User: Which surface of the sulfur carrier protein ThiS, from Bacillales, does this nanobody cover?

Target: MNIKVNEETMDVPADLKTIEDFRVHFNLAEKKAMIEHNEVALKPEEYEQTALAEGDQILVMRFVGGG

Starting nanobody: QVQLVESGGGVVQPGRSLRLSCAASGFISSSDEMGWYRQAPGKQRELVASIIIRYGITYYADSVKGRFTISRDNSKNTMYLQMNSLKPEDTAVYYCAKISFDVLGDTYTVWGQGTQVTVSS

Folding the sequences together gives this model.
């Protein structure tokens, strides 16, 4: 499955169904990353409910100073 | 490739102000963070202030809160550090930095050459 992450095209496993699956796959919970899905900033409670699909655009950002 | 060029440093008396500029050549991603670091002689480089490009969210070290302000002018691709109420302990080389985060877990930092700020007591 091809998606765009931080303006780069990336091939990810097709069995990633949600943004939470994406976060787990890349260990992003440990990095305190912020996620924007198709120009929508997600709250933590939205990760499991937000579907990941072919051609999605994701921005992954981290908090500076929060480590 | 992005190149960062700092300017605006100098020698000033305590209590005065300086404004540092960081001109960027090349592409700055909205997922990037830009910041100001400083290094005094014999000390490690420390983060002073930063800004997340996408949202304009700022961070300040406790030692500069209320005195320093980071800002960015997208039309000029330039970041600024307004330094008010300068103290001798602010004496350092100030570096502009661009921090990129890839999802594979790596951060990549591009540094400017630095500009000297000296606050003589």
């Amino acid at each position: 499955m091809n998606i765009k992450v931080n303006e780069e095209t990336m091939d990810v496993p097709a069995d990633l169904k949600t943004i939470e699956d994406f976060r787990v796959h890349f260990n992003l919970a440990e990095k305190k990353a912020m996620i924007e899905h198709n120009e929508v900033a997600l709250k933590p409670e939205e990760y499991e409910q937000t579907a990941l699909a072919e051609g999605d655009q994701i921005l992954v950002m981290r908090f500076v100073g929060g480590g | 490739q992005v190149q960062l060029v700092e300017s605006g440093g100098g020698v000033v008396q305590p209590g005065r102000s300086l404004r540092l500029s960081c001109a960027a050549s090349g592409f700055i991603s909205s997922s990037d963070e830009m910041g100001w670091y400083r290094q005094a002689p014999g000390k490690q480089r420390e983060l002073v202030a930063s800004i997340i490009i996408r949202y304009g969210i700022t961070y300040y070290a406790d030692s500069v809160k209320g005195r320093f302000t980071i800002s960015r002018d997208n039309s000029k691709n330039t970041m600024y550090l307004q330094m008010n109420s300068l103290k001798p302990e602010d004496t350092a080389v100030y570096y502009c930095a661009k921090i990129s985060f890839d999802v594979l877990g790596d951060t990549y930092t591009v540094w400017g050459q630095g500009t000297q700020v000296t606050v003589s007591s």

Advisor: It covers target strands bearing Met34, Glu36 and Leu59 to Met61, the region around Asn6, helical Phe26, Leu28 and Lys31, and the tail from Arg62 onward. Both chains are numbered sequentially, without an antibody scheme. Every structure and outcome here is computed, and none comes from an experiment.

User: What does Phe101Leu in the binder's CDR3 do?

Advisor: Phe101Leu leaves predicted binding about level. Phe101 lies against target Leu28, Lys31, Val60 and Arg62. Leucine gives up the first two, adds Met61 and keeps the backbone hydrogen bond to target Asn6, so a smaller hydrophobe seems adequate. The starting design remains the current lead.

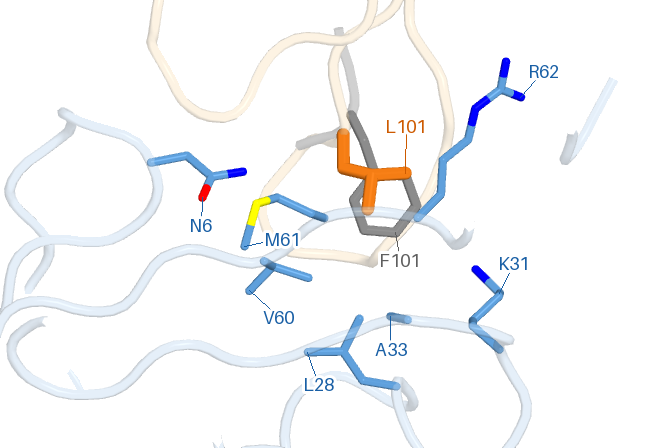
Phe101Leu, with the old side chain gray, the new one orange and target residues, including Leu28, Val60 and Arg62, blue. These views use one predicted model apiece and draw its polar contacts as dashes; some don't hold up in repeat predictions, and the text doesn't count them.

User: And Tyr55Trp/Val103Phe?

Advisor: The pair ties with the current lead in silico and is set aside. In CDR2, Trp55 preserves tyrosine's contacts with target Met34, Met61 and Glu36 and adds Ala41. In CDR3, Phe103 occupies much the same hydrophobic patch as valine, including target Val5, Met10 and Phe26, while binder Phe101 loses its backbone hydrogen bond.

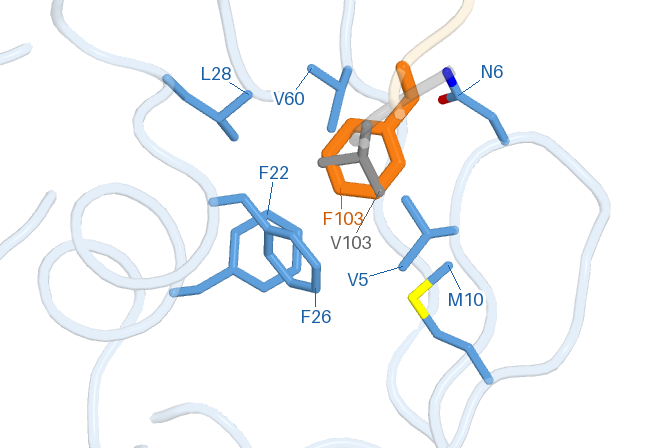
Val103Phe among target Val5, Met10, Phe22, Phe26, Leu28 and Val60.

User: How does Arg54Asn fare?

Advisor: It is predicted to diminish binding. Arg54 in CDR2 forms a salt bridge with target Glu36 and rests on Leu59 and Met61. Asparagine is neutral and may be too short to do likewise, though its placement is too uncertain to tell. Arginine stays.

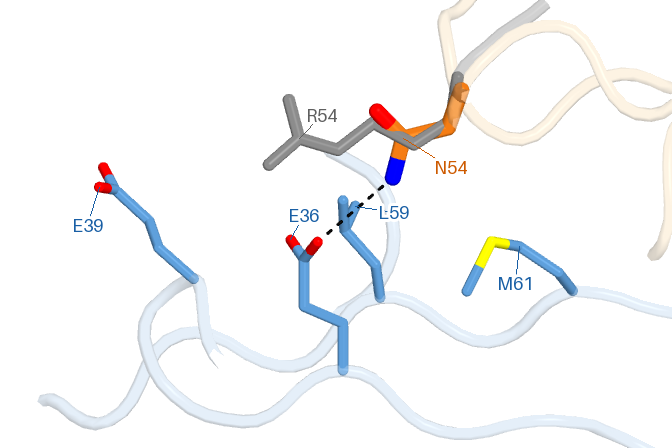
Arg54Asn near target Glu36, Leu59 and Met61.

User: What about Ser31Ala in CDR1?

Advisor: Ser31Ala outperforms in silico and becomes the current lead. Serine only grazes the target, whereas alanine settles against its Asn6. Binder Ser30 also gains a hydrogen bond to target Glu7, and binder Leu104 meets target Met10. Shedding a poorly paired hydroxyl may allow a closer fit.

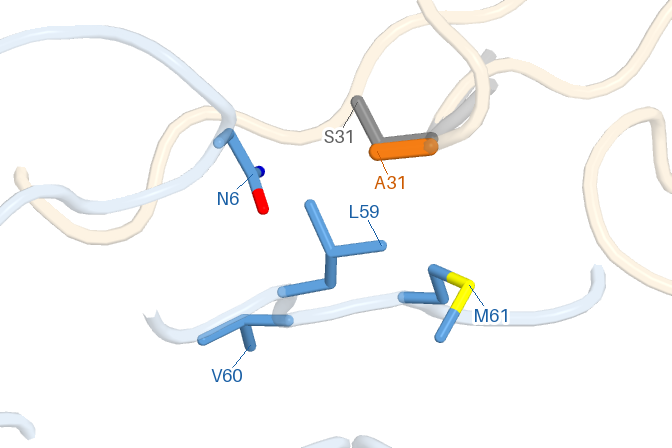
Ser31Ala beside target Asn6, Leu59, Val60 and Met61.

User: What comes of Asp102Ser/Asp106Gly?

Advisor: Together they are predicted to boost binding, and both are carried forward. Neither CDR3 position touches the target steadily before or after, so direct contacts don't explain it, although binder Val103 gains contact with target Leu28. Removing two negative charges may ease repulsion from this acidic target.

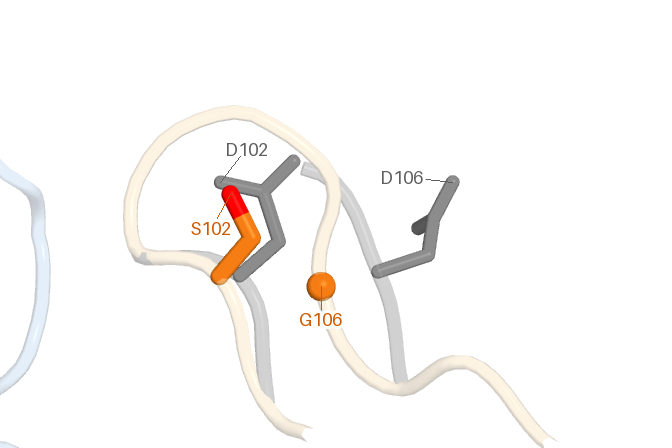
Asp102Ser/Asp106Gly, with no target residue near enough to draw.

User: And Ala31Met/Glu33Trp?

Advisor: This CDR1 pair underperforms in silico and is dropped. Met31 reaches beyond target Asn6 to Glu7, Leu59 and Met61. Trp33 still touches target Phe63 and Val64, but trades glutamate's hydrogen bonds to the backbone of Val64 and Gly65 for one to that of Arg62. Either the bulk or that trade could be responsible.

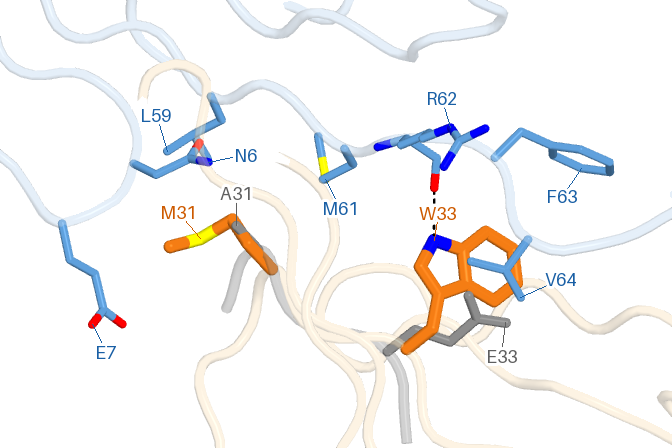
Ala31Met/Glu33Trp with target Asn6, Glu7, Met61, Arg62, Phe63 and Val64.

User: What does Ser30Phe do?

Advisor: Predicted binding hardly moves, so serine stays. The hydrogen bond to target Glu7 disappears and the ring merely brushes Leu59 and Met61, which suggests that this bond is dispensable.

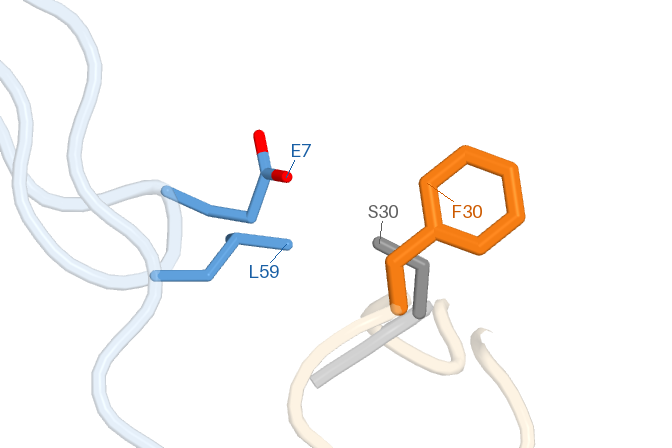
Ser30Phe near target Glu7 and Leu59.

User: How does the round with Ile52Leu/Gly105Thr go?

Advisor: The combination is predicted to boost binding and takes over as the current lead. Ile52 in CDR2 touches only target Phe63, while leucine, branching farther from the backbone, also reaches Met34 and Met61. Binder position 105 has no stable contact either way. Better hydrophobic packing is plausible, but neither substitution is tested alone.

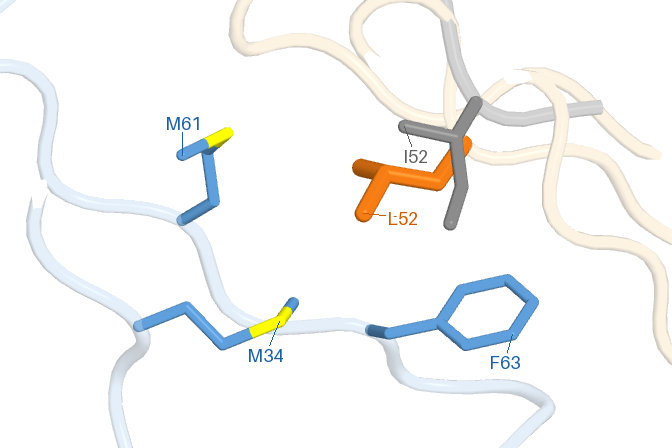
Ile52Leu with target Met34, Met61 and Phe63.

User: What about Phe101Asp?

Advisor: In silico, Phe101Asp underperforms, and phenylalanine is retained. Aspartate keeps the backbone hydrogen bond to target Asn6 and forms a salt bridge with Arg62, but abandons Leu28, Lys31 and Val60. Since leucine is tolerated here, hydrophobic contact appears to be worth more than a charge pair.

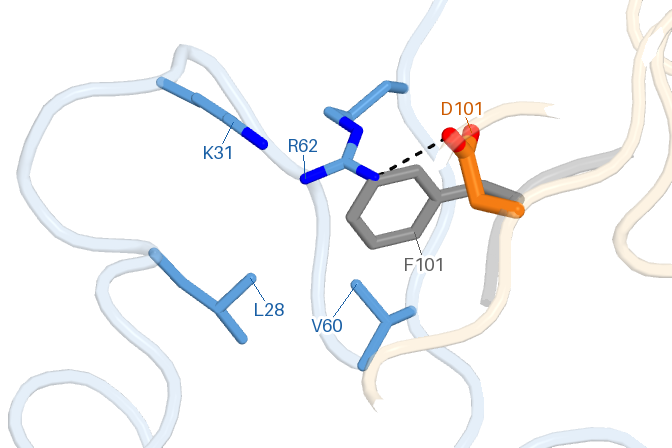
Phe101Asp beside target Leu28, Lys31, Val60 and Arg62.

User: And Phe27Leu/Arg54Tyr?

Advisor: It roughly matches the current lead in silico and is not adopted. Leu27 in CDR1 loses phenylalanine's contact with target Glu7. Tyr54 replaces the salt bridge to target Glu36 with a hydrogen bond, keeps Leu59 and Met61 and adds Ala41. A long neutral donor can apparently stand in for arginine.

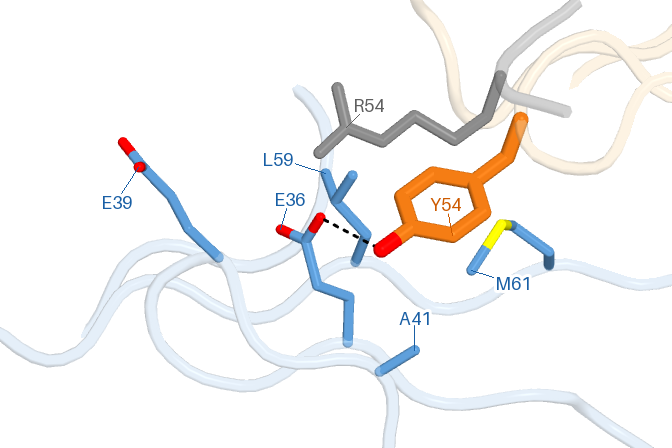
Arg54Tyr with target Glu36, Ala41, Leu59 and Met61.

User: What happens with Leu52Tyr/Thr58Phe?

Advisor: These CDR2 substitutions are predicted to diminish binding sharply, and neither is kept. Tyr52 retains target Phe63 and bonds to the backbone of Val64, but leaves Met34 and Met61. Phe58 loses threonine's faint touch on target Phe63, and binder Glu33 stops packing against the tail. Tyrosine may fit leucine's space poorly, though Phe58 could share the blame.

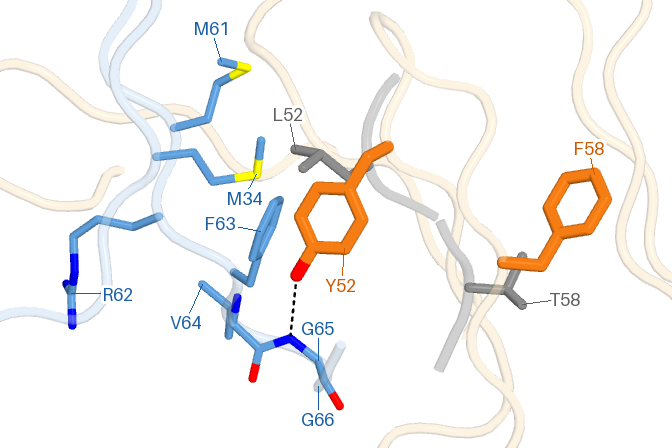
Leu52Tyr/Thr58Phe near target Met34, Met61, Phe63 and Val64.

User: How about Arg54Phe/Tyr59Thr?

Advisor: That variant underperforms in silico, so the current lead stands. Phe54 touches target Met34 and Met61 but has no polar group for Glu36. Thr59 loses tyrosine's contacts with target Phe63 and Gly65. The nanobody also shifts, bringing its Asp32 near the like-charged target Glu7. Any of these could contribute.

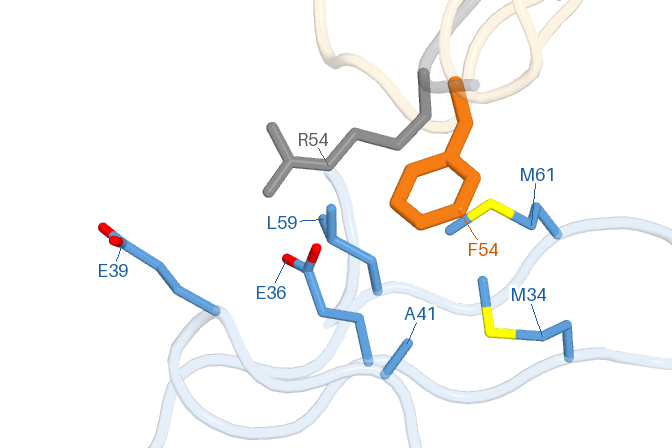
Arg54Phe among target Met34, Glu36, Leu59 and Met61.

User: And Ser30Asp?

Advisor: Ser30Asp makes no clear difference to predicted binding and is left out. In the current lead, serine just skims target Leu59, and aspartate similarly skims Met61, so the charge probably sits too peripherally to matter.

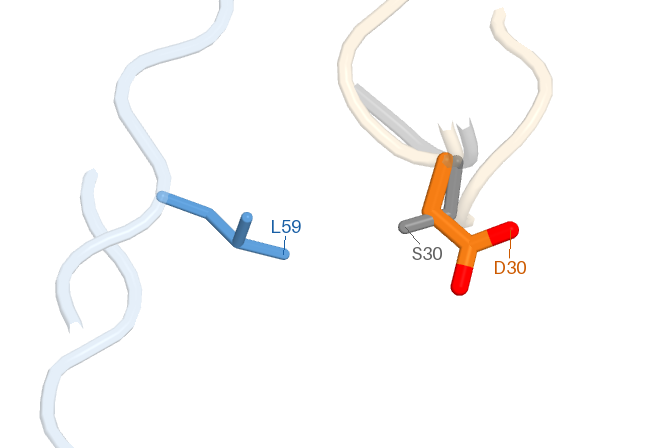
Ser30Asp near target Leu59.

User: What does Ser50Pro/Ser102Gly give?

Advisor: It underperforms by a wide margin in silico and is discarded. Pro50 in CDR2 presses on target Phe63 and Gly65, which serine scarcely reaches, while Gly102 loses a hydrogen bond that Ser102 now makes to target Glu8. Proline may strain the backbone and glycine may loosen CDR3, but their effects cannot be separated.

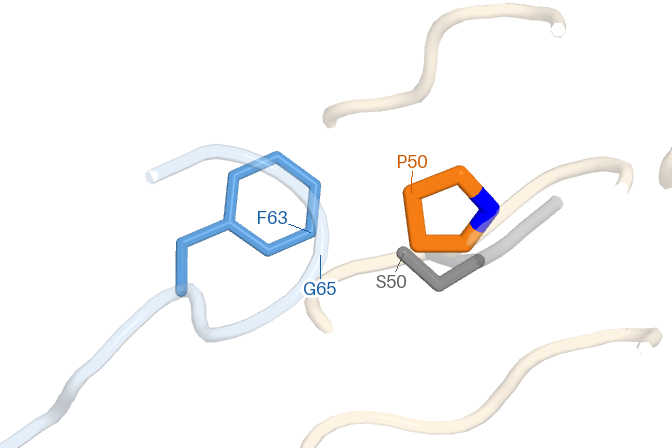
Ser50Pro beside target Phe63 and Gly65.

User: What about Ser30Thr?

Advisor: The result is a tie in silico, and serine remains. Both side chains only graze target Leu59, and binder Ala31 loses its contact with target Asn6 at no evident cost.

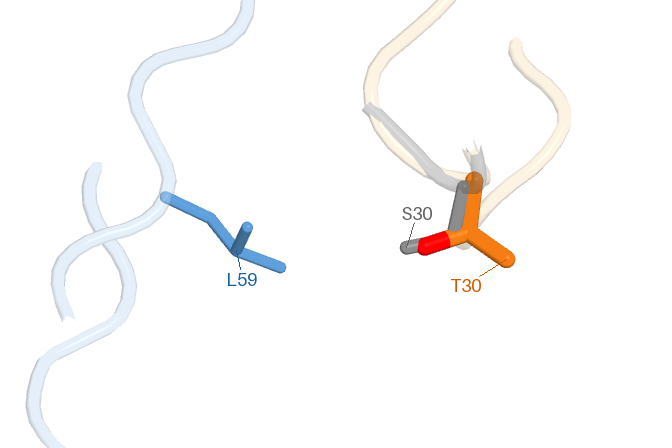
Ser30Thr near target Leu59.

User: And Phe27Asn/Tyr55His?

Advisor: The pair is predicted to diminish binding and is not carried forward. Asn27 loses the contact with target Glu7. His55 keeps the hydrogen bond to target Glu36 and touches Met61, but no longer packs against Met34 or Glu36. Leu27 loses the same target Glu7 contact in a round that ties, so suspicion leans toward histidine, without proof.

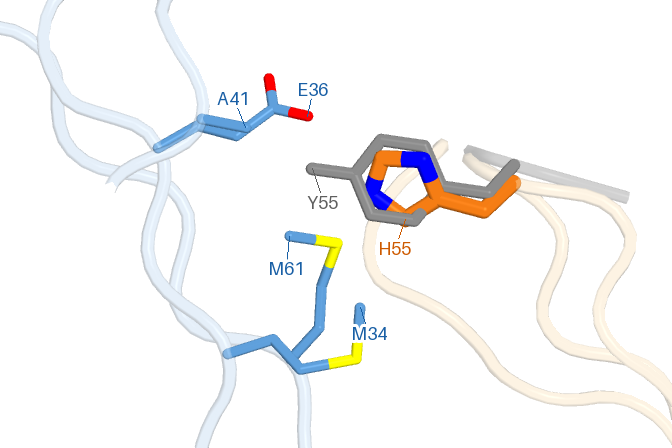
Tyr55His with target Met34, Glu36, Ala41 and Met61.

User: Which design comes out best overall?

Advisor: The one carrying Ser31Ala/Ile52Leu/Asp102Ser/Gly105Thr/Asp106Gly. It far outperforms the starting nanobody in silico, and its interface is modelled with moderate confidence.

Final nanobody: QVQLVESGGGVVQPGRSLRLSCAASGFISSADEMGWYRQAPGKQRELVASILIRYGITYYADSVKGRFTISRDNSKNTMYLQMNSLKPEDTAVYYCAKISFSVLTGTYTVWGQGTQVTVSS

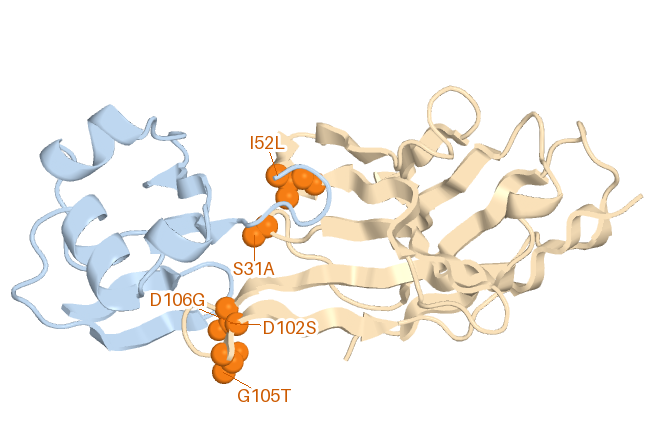
The whole final complex, with the target pale blue, the binder pale orange and side chains that differ from the start as orange spheres.

User: What does this target want from a binder?

Advisor: The predictions favor hydrophobic side chains at binder positions 101 and 103, covering the target around Leu28 and Val60, and leucine at 52, against target Met34, Met61 and Phe63. At binder positions 54 and 55, they favor large side chains that both pack and donate a hydrogen bond to target Glu36: arginine or tyrosine at 54, tyrosine or tryptophan at 55. The best design also holds the target's tail with Glu33 and Tyr59, and has a small alanine at 31 and uncharged residues at 102 and 106. Binder position 30 tolerates varied chemistry.

The predictions disfavor aspartate at binder position 101 and asparagine at 54. On the less direct evidence of paired substitutions, they also argue against proline at 50, tyrosine at 52, phenylalanine at 54, histidine at 55 and added bulk at 31 and 33.